Client: The target is bacterial translation initiation factor IF-1: MPPRPNKSRSNSSRGNNRRFGPSRKPVKEGEEKAVEVEGEISSVLAGTMFRVKLASGHEVLAHISGKMRKRFIRLVVGDRVKMEMSPYDLTKARIVFRLG

The starting antibody Fv, with heavy (HC) and light (LC) chains each numbered sequentially, is: VH: EVQLVESGAEVKKPGSSVKVSCKASGGSFSQSLYSWVRQAPGQGLEWMGRIIQIHDKRRYAQKFQGRVTITADESTSTAYMELSSLRSEDTAVYYCARGGKGRKIFTMVYWGQGTTVTVSS VL: QSALTQPASVSGSLGQSVTISCTGTSSNIGGPSSVSWYQQHPGKAPNLMIYDTKRASGVSNRFSGSKSGNTASLTISGLQAEDEADYYCSSVDDSNNTVFGGGTKLTVL

Consultant: Every structure here is a computed model of antibody and target, so the binding outcomes are predictions rather than measurements.

Client: What does LC Gly31Arg, in CDR-L1, do?

Consultant: Predicted binding is about the same. The glycine has no stable contact, while the arginine lies against target Gly30 and Glu32. The pose shifts, and LC Asn96 gains a hydrogen bond to the backbone of target Lys33. These additions bring no net benefit, so the starting design remains the incumbent, the best so far.

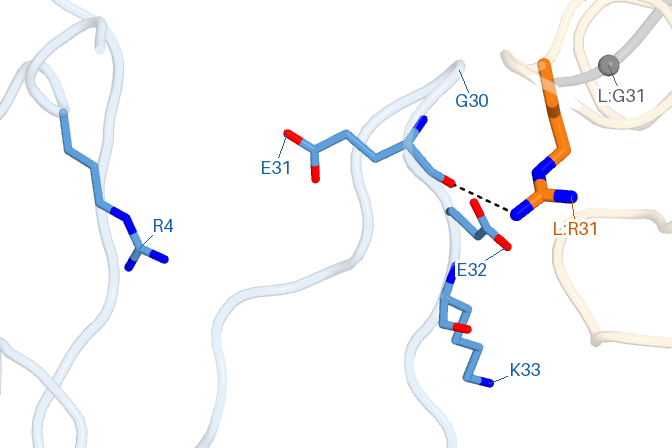
LC Gly31Arg near target Gly30 to Lys33, with the old residue gray, the new one orange and target residues blue. Here and below, any dashes link polar atoms that lie close in one sampled model; a bond that most other predictions lack is treated as absent in the text.

Client: And LC Ser33Val, in the same loop?

Consultant: It is an equivalent predicted binder and is not kept. The antibody repositions and valine meets target Glu32, where serine had no lasting partner. A small hydrophobic group may gain little beside a charged loop residue.

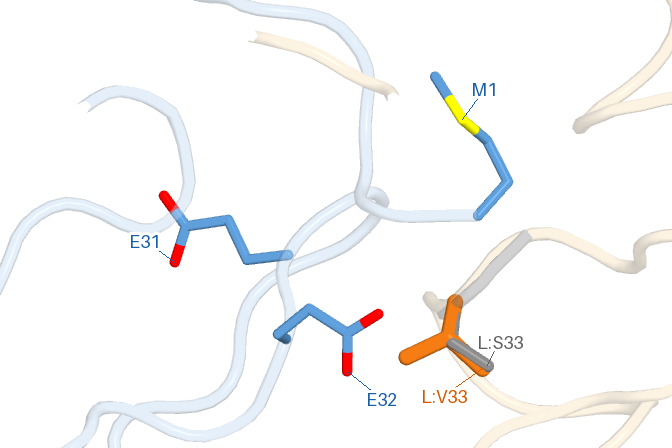
LC Ser33Val near target Glu31 and Glu32, with the old binder overlaid on the new pose.

Client: How does HC Ile105Trp, in CDR-H3, fare?

Consultant: This mutant is predicted to bind more weakly. Isoleucine nestles against target Tyr88, Asp89 and Leu90, whereas with tryptophan the antibody cannot be placed reliably. The indole is probably too bulky for that spot, and isoleucine stays.

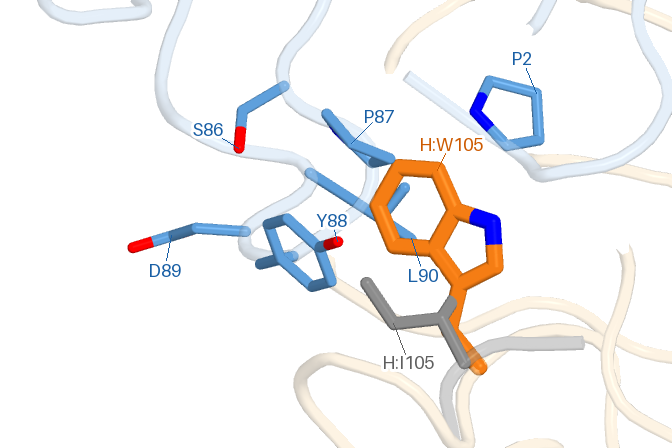
HC Ile105Trp overlaid on the earlier pose, beside target Ser86 to Leu90.

Client: What about HC His55Ala + Ile105Arg, in CDR-H2 and CDR-H3?

Consultant: The pair makes a poorer predicted binder and is dropped. In the incumbent, HC His55 touches target Val37, Met85 and Leu90 and hydrogen-bonds to the Leu90 backbone. The mutant replaces both that side chain and HC Ile105, and has no dependable pose. This result alone cannot apportion the blame.

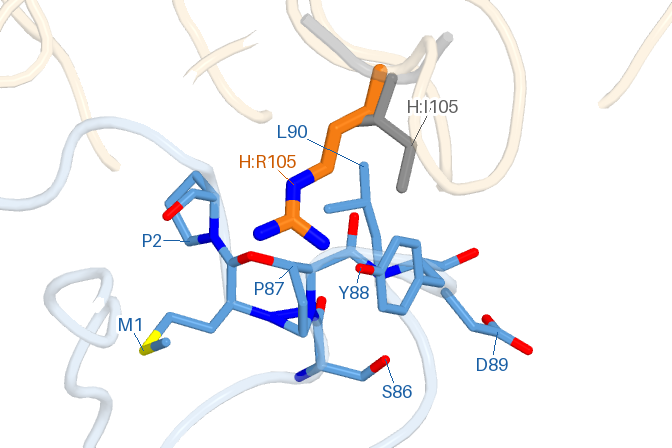
The double mutant's HC Ile105Arg overlaid on the earlier pose, beside target Ser86 to Leu90.

Client: What happens with LC Ser27Phe, in CDR-L1?

Consultant: Predicted affinity hardly moves, and the incumbent stands. Serine makes no consistent contact, and the new ring only grazes target Arg24. The pose also changes, and HC Glu74 in the framework loses its packing against target His58.

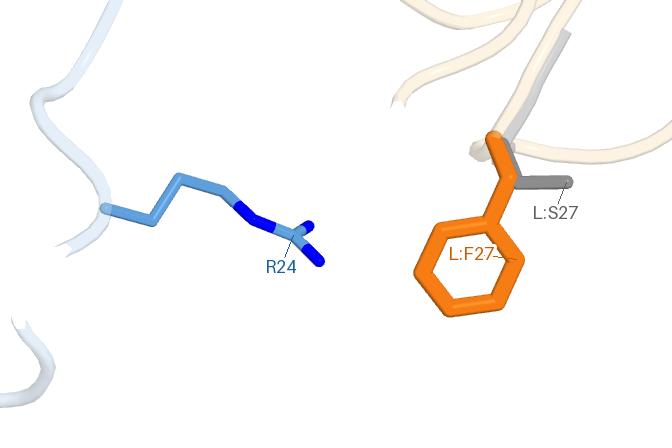
LC Ser27Phe near target Arg24, with the old binder overlaid on the new pose.

Client: And HC Ile105Arg by itself?

Consultant: It is a poorer predicted binder, again without a trustworthy pose, so this mutation is harmful even alone. Since both arginine and tryptophan fail, the surface around target Tyr88 and Leu90 seems to prefer a compact hydrophobic side chain.

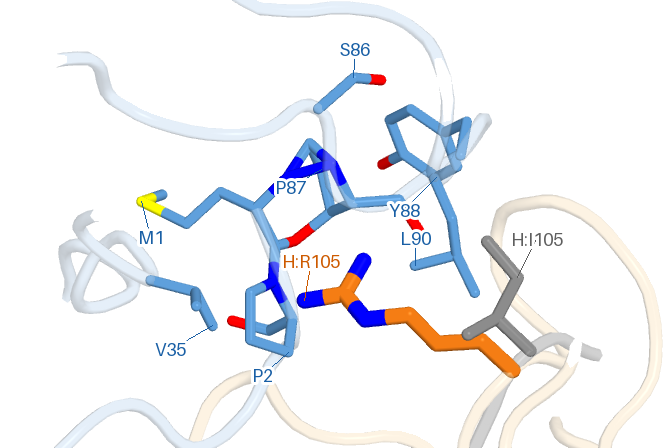
HC Ile105Arg overlaid on the earlier pose, near target Val35, Pro87, Tyr88 and Leu90.

Client: What comes of HC Arg103Ile, also in CDR-H3?

Consultant: It is predicted to bind more tightly and becomes the incumbent. Arginine rested on target Tyr88, while isoleucine only brushes Pro87 and Tyr88, but the pose adjusts. HC Lys104 now lies on Tyr88, and HC Ile105 gains packing and a backbone-to-backbone hydrogen bond with target Pro87. In exchange, HC Gly102 loses its backbone bond to Tyr88, and HC Ile105 leaves target Asp89. The benefit probably comes from reseating the loop.

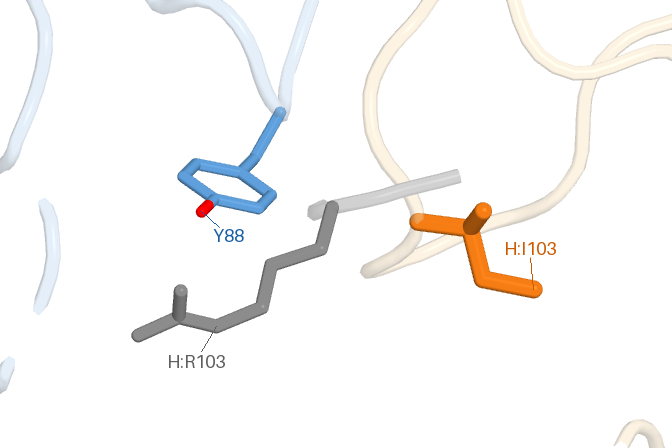
HC Arg103Ile near target Tyr88, with the old binder overlaid on the new pose.

Client: How about HC Gln31Ile, in CDR-H1?

Consultant: The prediction is level with the incumbent, so glutamine stays. Both side chains lean on target Thr91, suggesting that this contact accepts polar or hydrophobic partners.

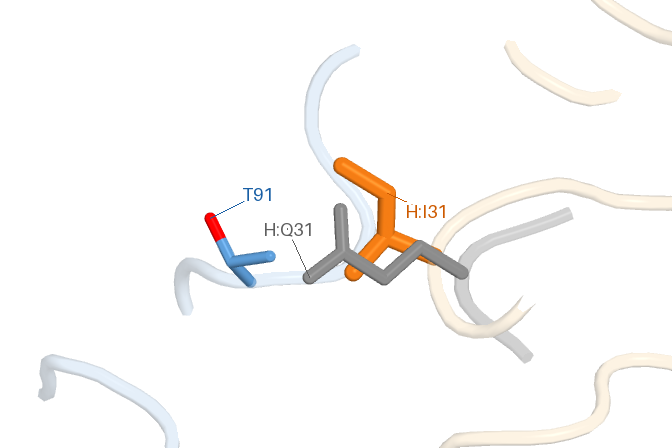
HC Gln31Ile beside target Thr91.

Client: And HC Gln53Ile, in CDR-H2?

Consultant: That is a better predicted binder, and it is carried forward. Either residue merely skims target Ser56. Nearby, HC Lys57 gains contact with target Val37, while HC His55 stops packing against target Leu90. The direct contacts do not explain the gain, though isoleucine may alter how the loop sits.

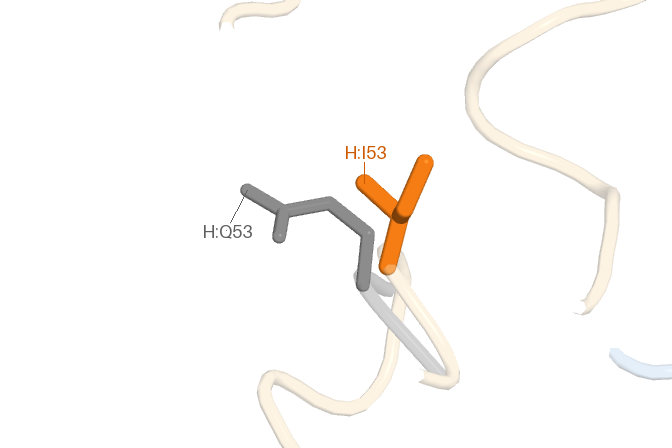
HC Gln53Ile, with no target residue close enough to draw.

Client: What does HC Lys104Glu do in CDR-H3?

Consultant: It is predicted to bind far more weakly and is discarded. Lysine lies against target Tyr88, whereas glutamate leaves no credible pose. Lysine's long chain and positive tip can suit an aromatic ring, and a shorter, negative side chain probably cannot substitute.

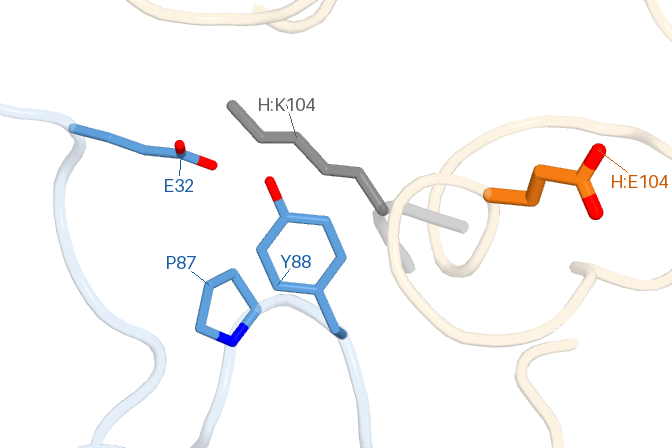
HC Lys104Glu overlaid on the earlier pose, near target Glu32, Pro87 and Tyr88.

Client: And HC Asp56Leu, in CDR-H2?

Consultant: Modeled binding is essentially unchanged, so aspartate remains. It only just reaches target Ser56, while leucine settles against target Ala55 and Ser56. Those small residues may offer too little hydrophobic surface to reward it.

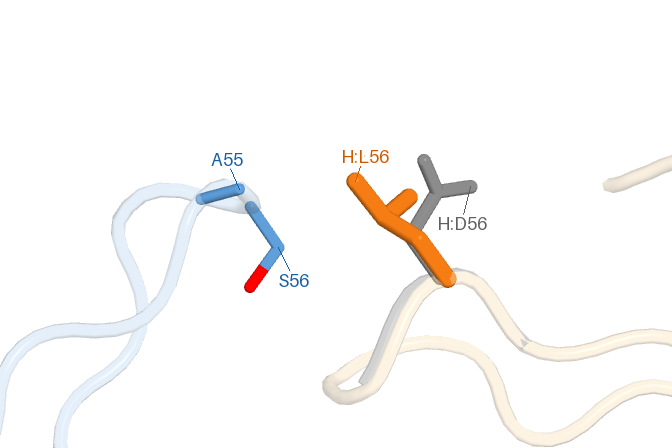
HC Asp56Leu beside target Ala55 and Ser56.

Client: How does HC Lys104Met compare with the incumbent?

Consultant: It is a far poorer predicted binder, and lysine stays. Methionine holds no stable contact with target Tyr88 or anything else on the target. The pose moves, and HC Ile105 loses its packing and backbone bond with target Pro87. HC Gly102 regains its bond to Tyr88, HC Ile103 meets that residue, and HC Ile52 reaches target Met85, but these do not compensate. Methionine is nearly as long as lysine, so together with the glutamate result this points to a need for positive charge.

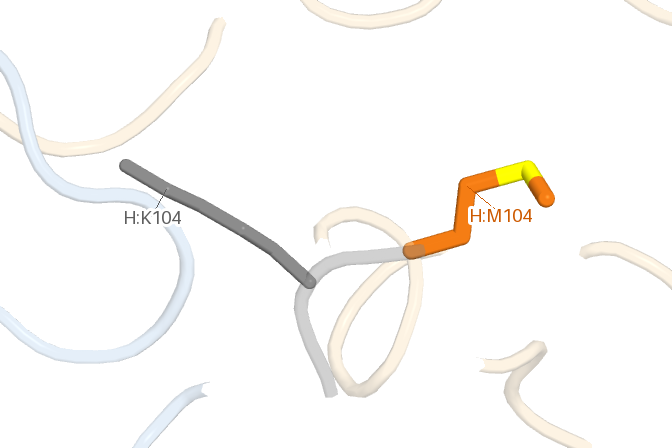
HC Lys104Met with the old binder overlaid on the new pose and no target residue close enough to draw.

Client: What about HC Ile54His, in CDR-H2?

Consultant: It is predicted to bind about as well and is not adopted. Histidine keeps the backbone hydrogen bond to target Ser56 and the contacts with His58 and Thr91, trading Leu90 packing for a bond to the target's Glu59 backbone. Elsewhere, HC Ile52 meets target Met85, HC Asp56 meets target Ser56, and the LC Ser34 backbone bonds to target Glu32. The gains may simply offset the lost hydrophobic contact.

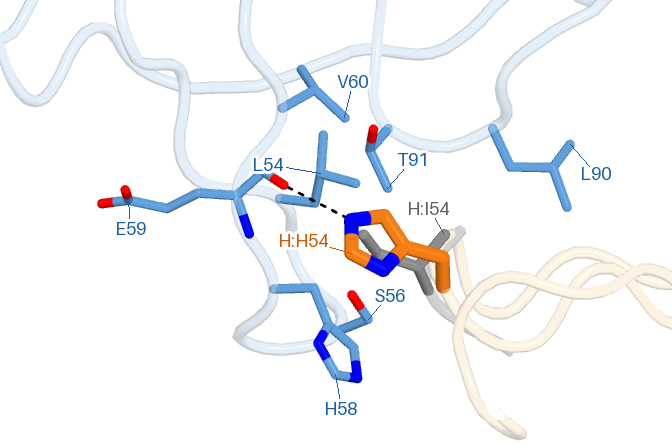
HC Ile54His among target Ser56, His58, Glu59, Leu90 and Thr91.

Client: And HC His55Ala by itself?

Consultant: This is a better predicted binder and the new incumbent. Histidine touched target Met85 and bonded to the Leu90 backbone. Alanine gives up that bond and sits lightly by target Val37, Leu54 and Met85, while HC Ile52 gains contact with target Val35. A small nonpolar residue plausibly suits this greasy patch better. The earlier double mutant probably suffered from its arginine, although the background differed.

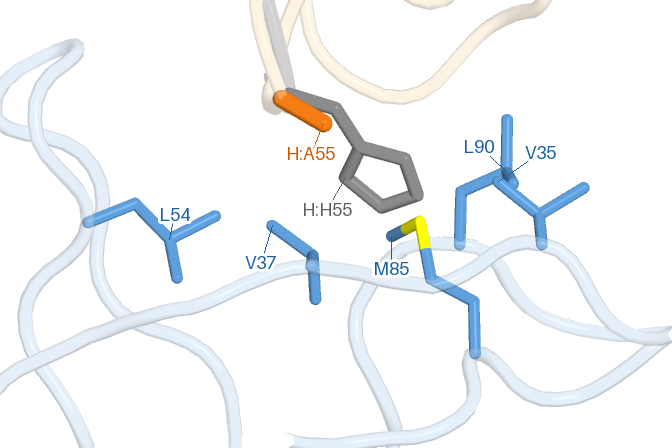
HC His55Ala among target Val35, Val37, Leu54, Met85 and Leu90.

Client: What happens with HC Ser30Tyr + Lys57Ile, in CDR-H1 and CDR-H2?

Consultant: The mutant is predicted to bind more tightly, and both mutations are kept. Tyrosine rests against target His58, which serine scarcely reached. Isoleucine retains lysine's contact with target Val37 but loses its hydrogen bond to the Glu36 backbone, and HC Ile52 picks up target Met85. Ring packing and a better hydrophobic match are both plausible causes, but neither mutation is tested alone.

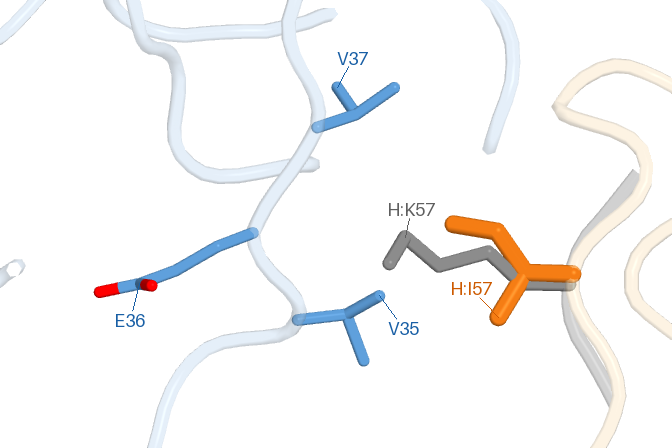
HC Lys57Ile beside target Val35, Glu36 and Val37.

Client: And LC Pro32Ala, in CDR-L1?

Consultant: Predicted binding is comparable, so proline stays. It lies against target Gly30 and Glu31, while alanine only grazes Gly30. That contact apparently contributes little.

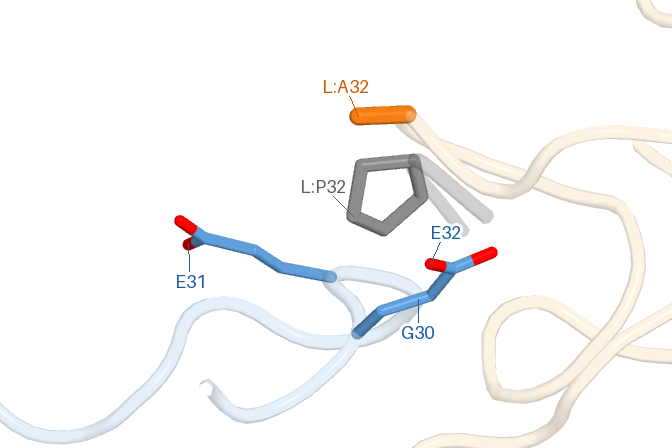
LC Pro32Ala near target Gly30, Glu31 and Glu32.

Client: Which design is best overall?

Consultant: The one carrying HC Ser30Tyr + Gln53Ile + His55Ala + Lys57Ile + Arg103Ile, with LC unchanged. It is a far better predicted binder than the start, and its interface is modeled with confidence. Its sequence is: VH: EVQLVESGAEVKKPGSSVKVSCKASGGSFYQSLYSWVRQAPGQGLEWMGRIIIIADIRRYAQKFQGRVTITADESTSTAYMELSSLRSEDTAVYYCARGGKGIKIFTMVYWGQGTTVTVSS VL: QSALTQPASVSGSLGQSVTISCTGTSSNIGGPSSVSWYQQHPGKAPNLMIYDTKRASGVSNRFSGSKSGNTASLTISGLQAEDEADYYCSSVDDSNNTVFGGGTKLTVL

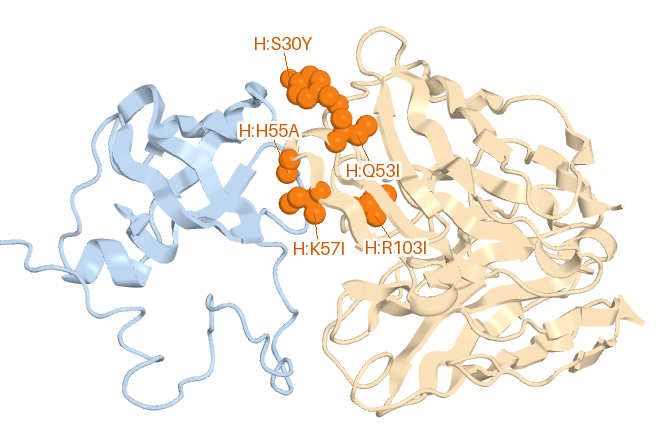
The whole final complex, with the target pale blue, the binder pale orange and side chains that differ from the start as orange spheres.

Client: What does this target want from a binder?

Consultant: The predictions favor an interface carried by HC. In CDR-H3, they favor positively charged Lys104 against target Tyr88, and compact, hydrophobic Ile105 against target Pro87, Tyr88 and Leu90, with a backbone bond to Pro87. Isoleucine at HC 103 appears to support that arrangement.

In CDR-H2, they favor nonpolar residues: HC Ile52, Ile57 and a small Ala55 cover target Val35, Val37, Met85 and Leu90, with HC Ile53 probably helping indirectly. HC Tyr30, Ile54 and Glu74 surround target His58, and histidine is tolerated at HC 54.

They argue against removing or reversing the charge at HC 104, and against bulky or charged residues at HC 105. Extra contact from CDR-L1 or HC 56 brings no predicted advantage.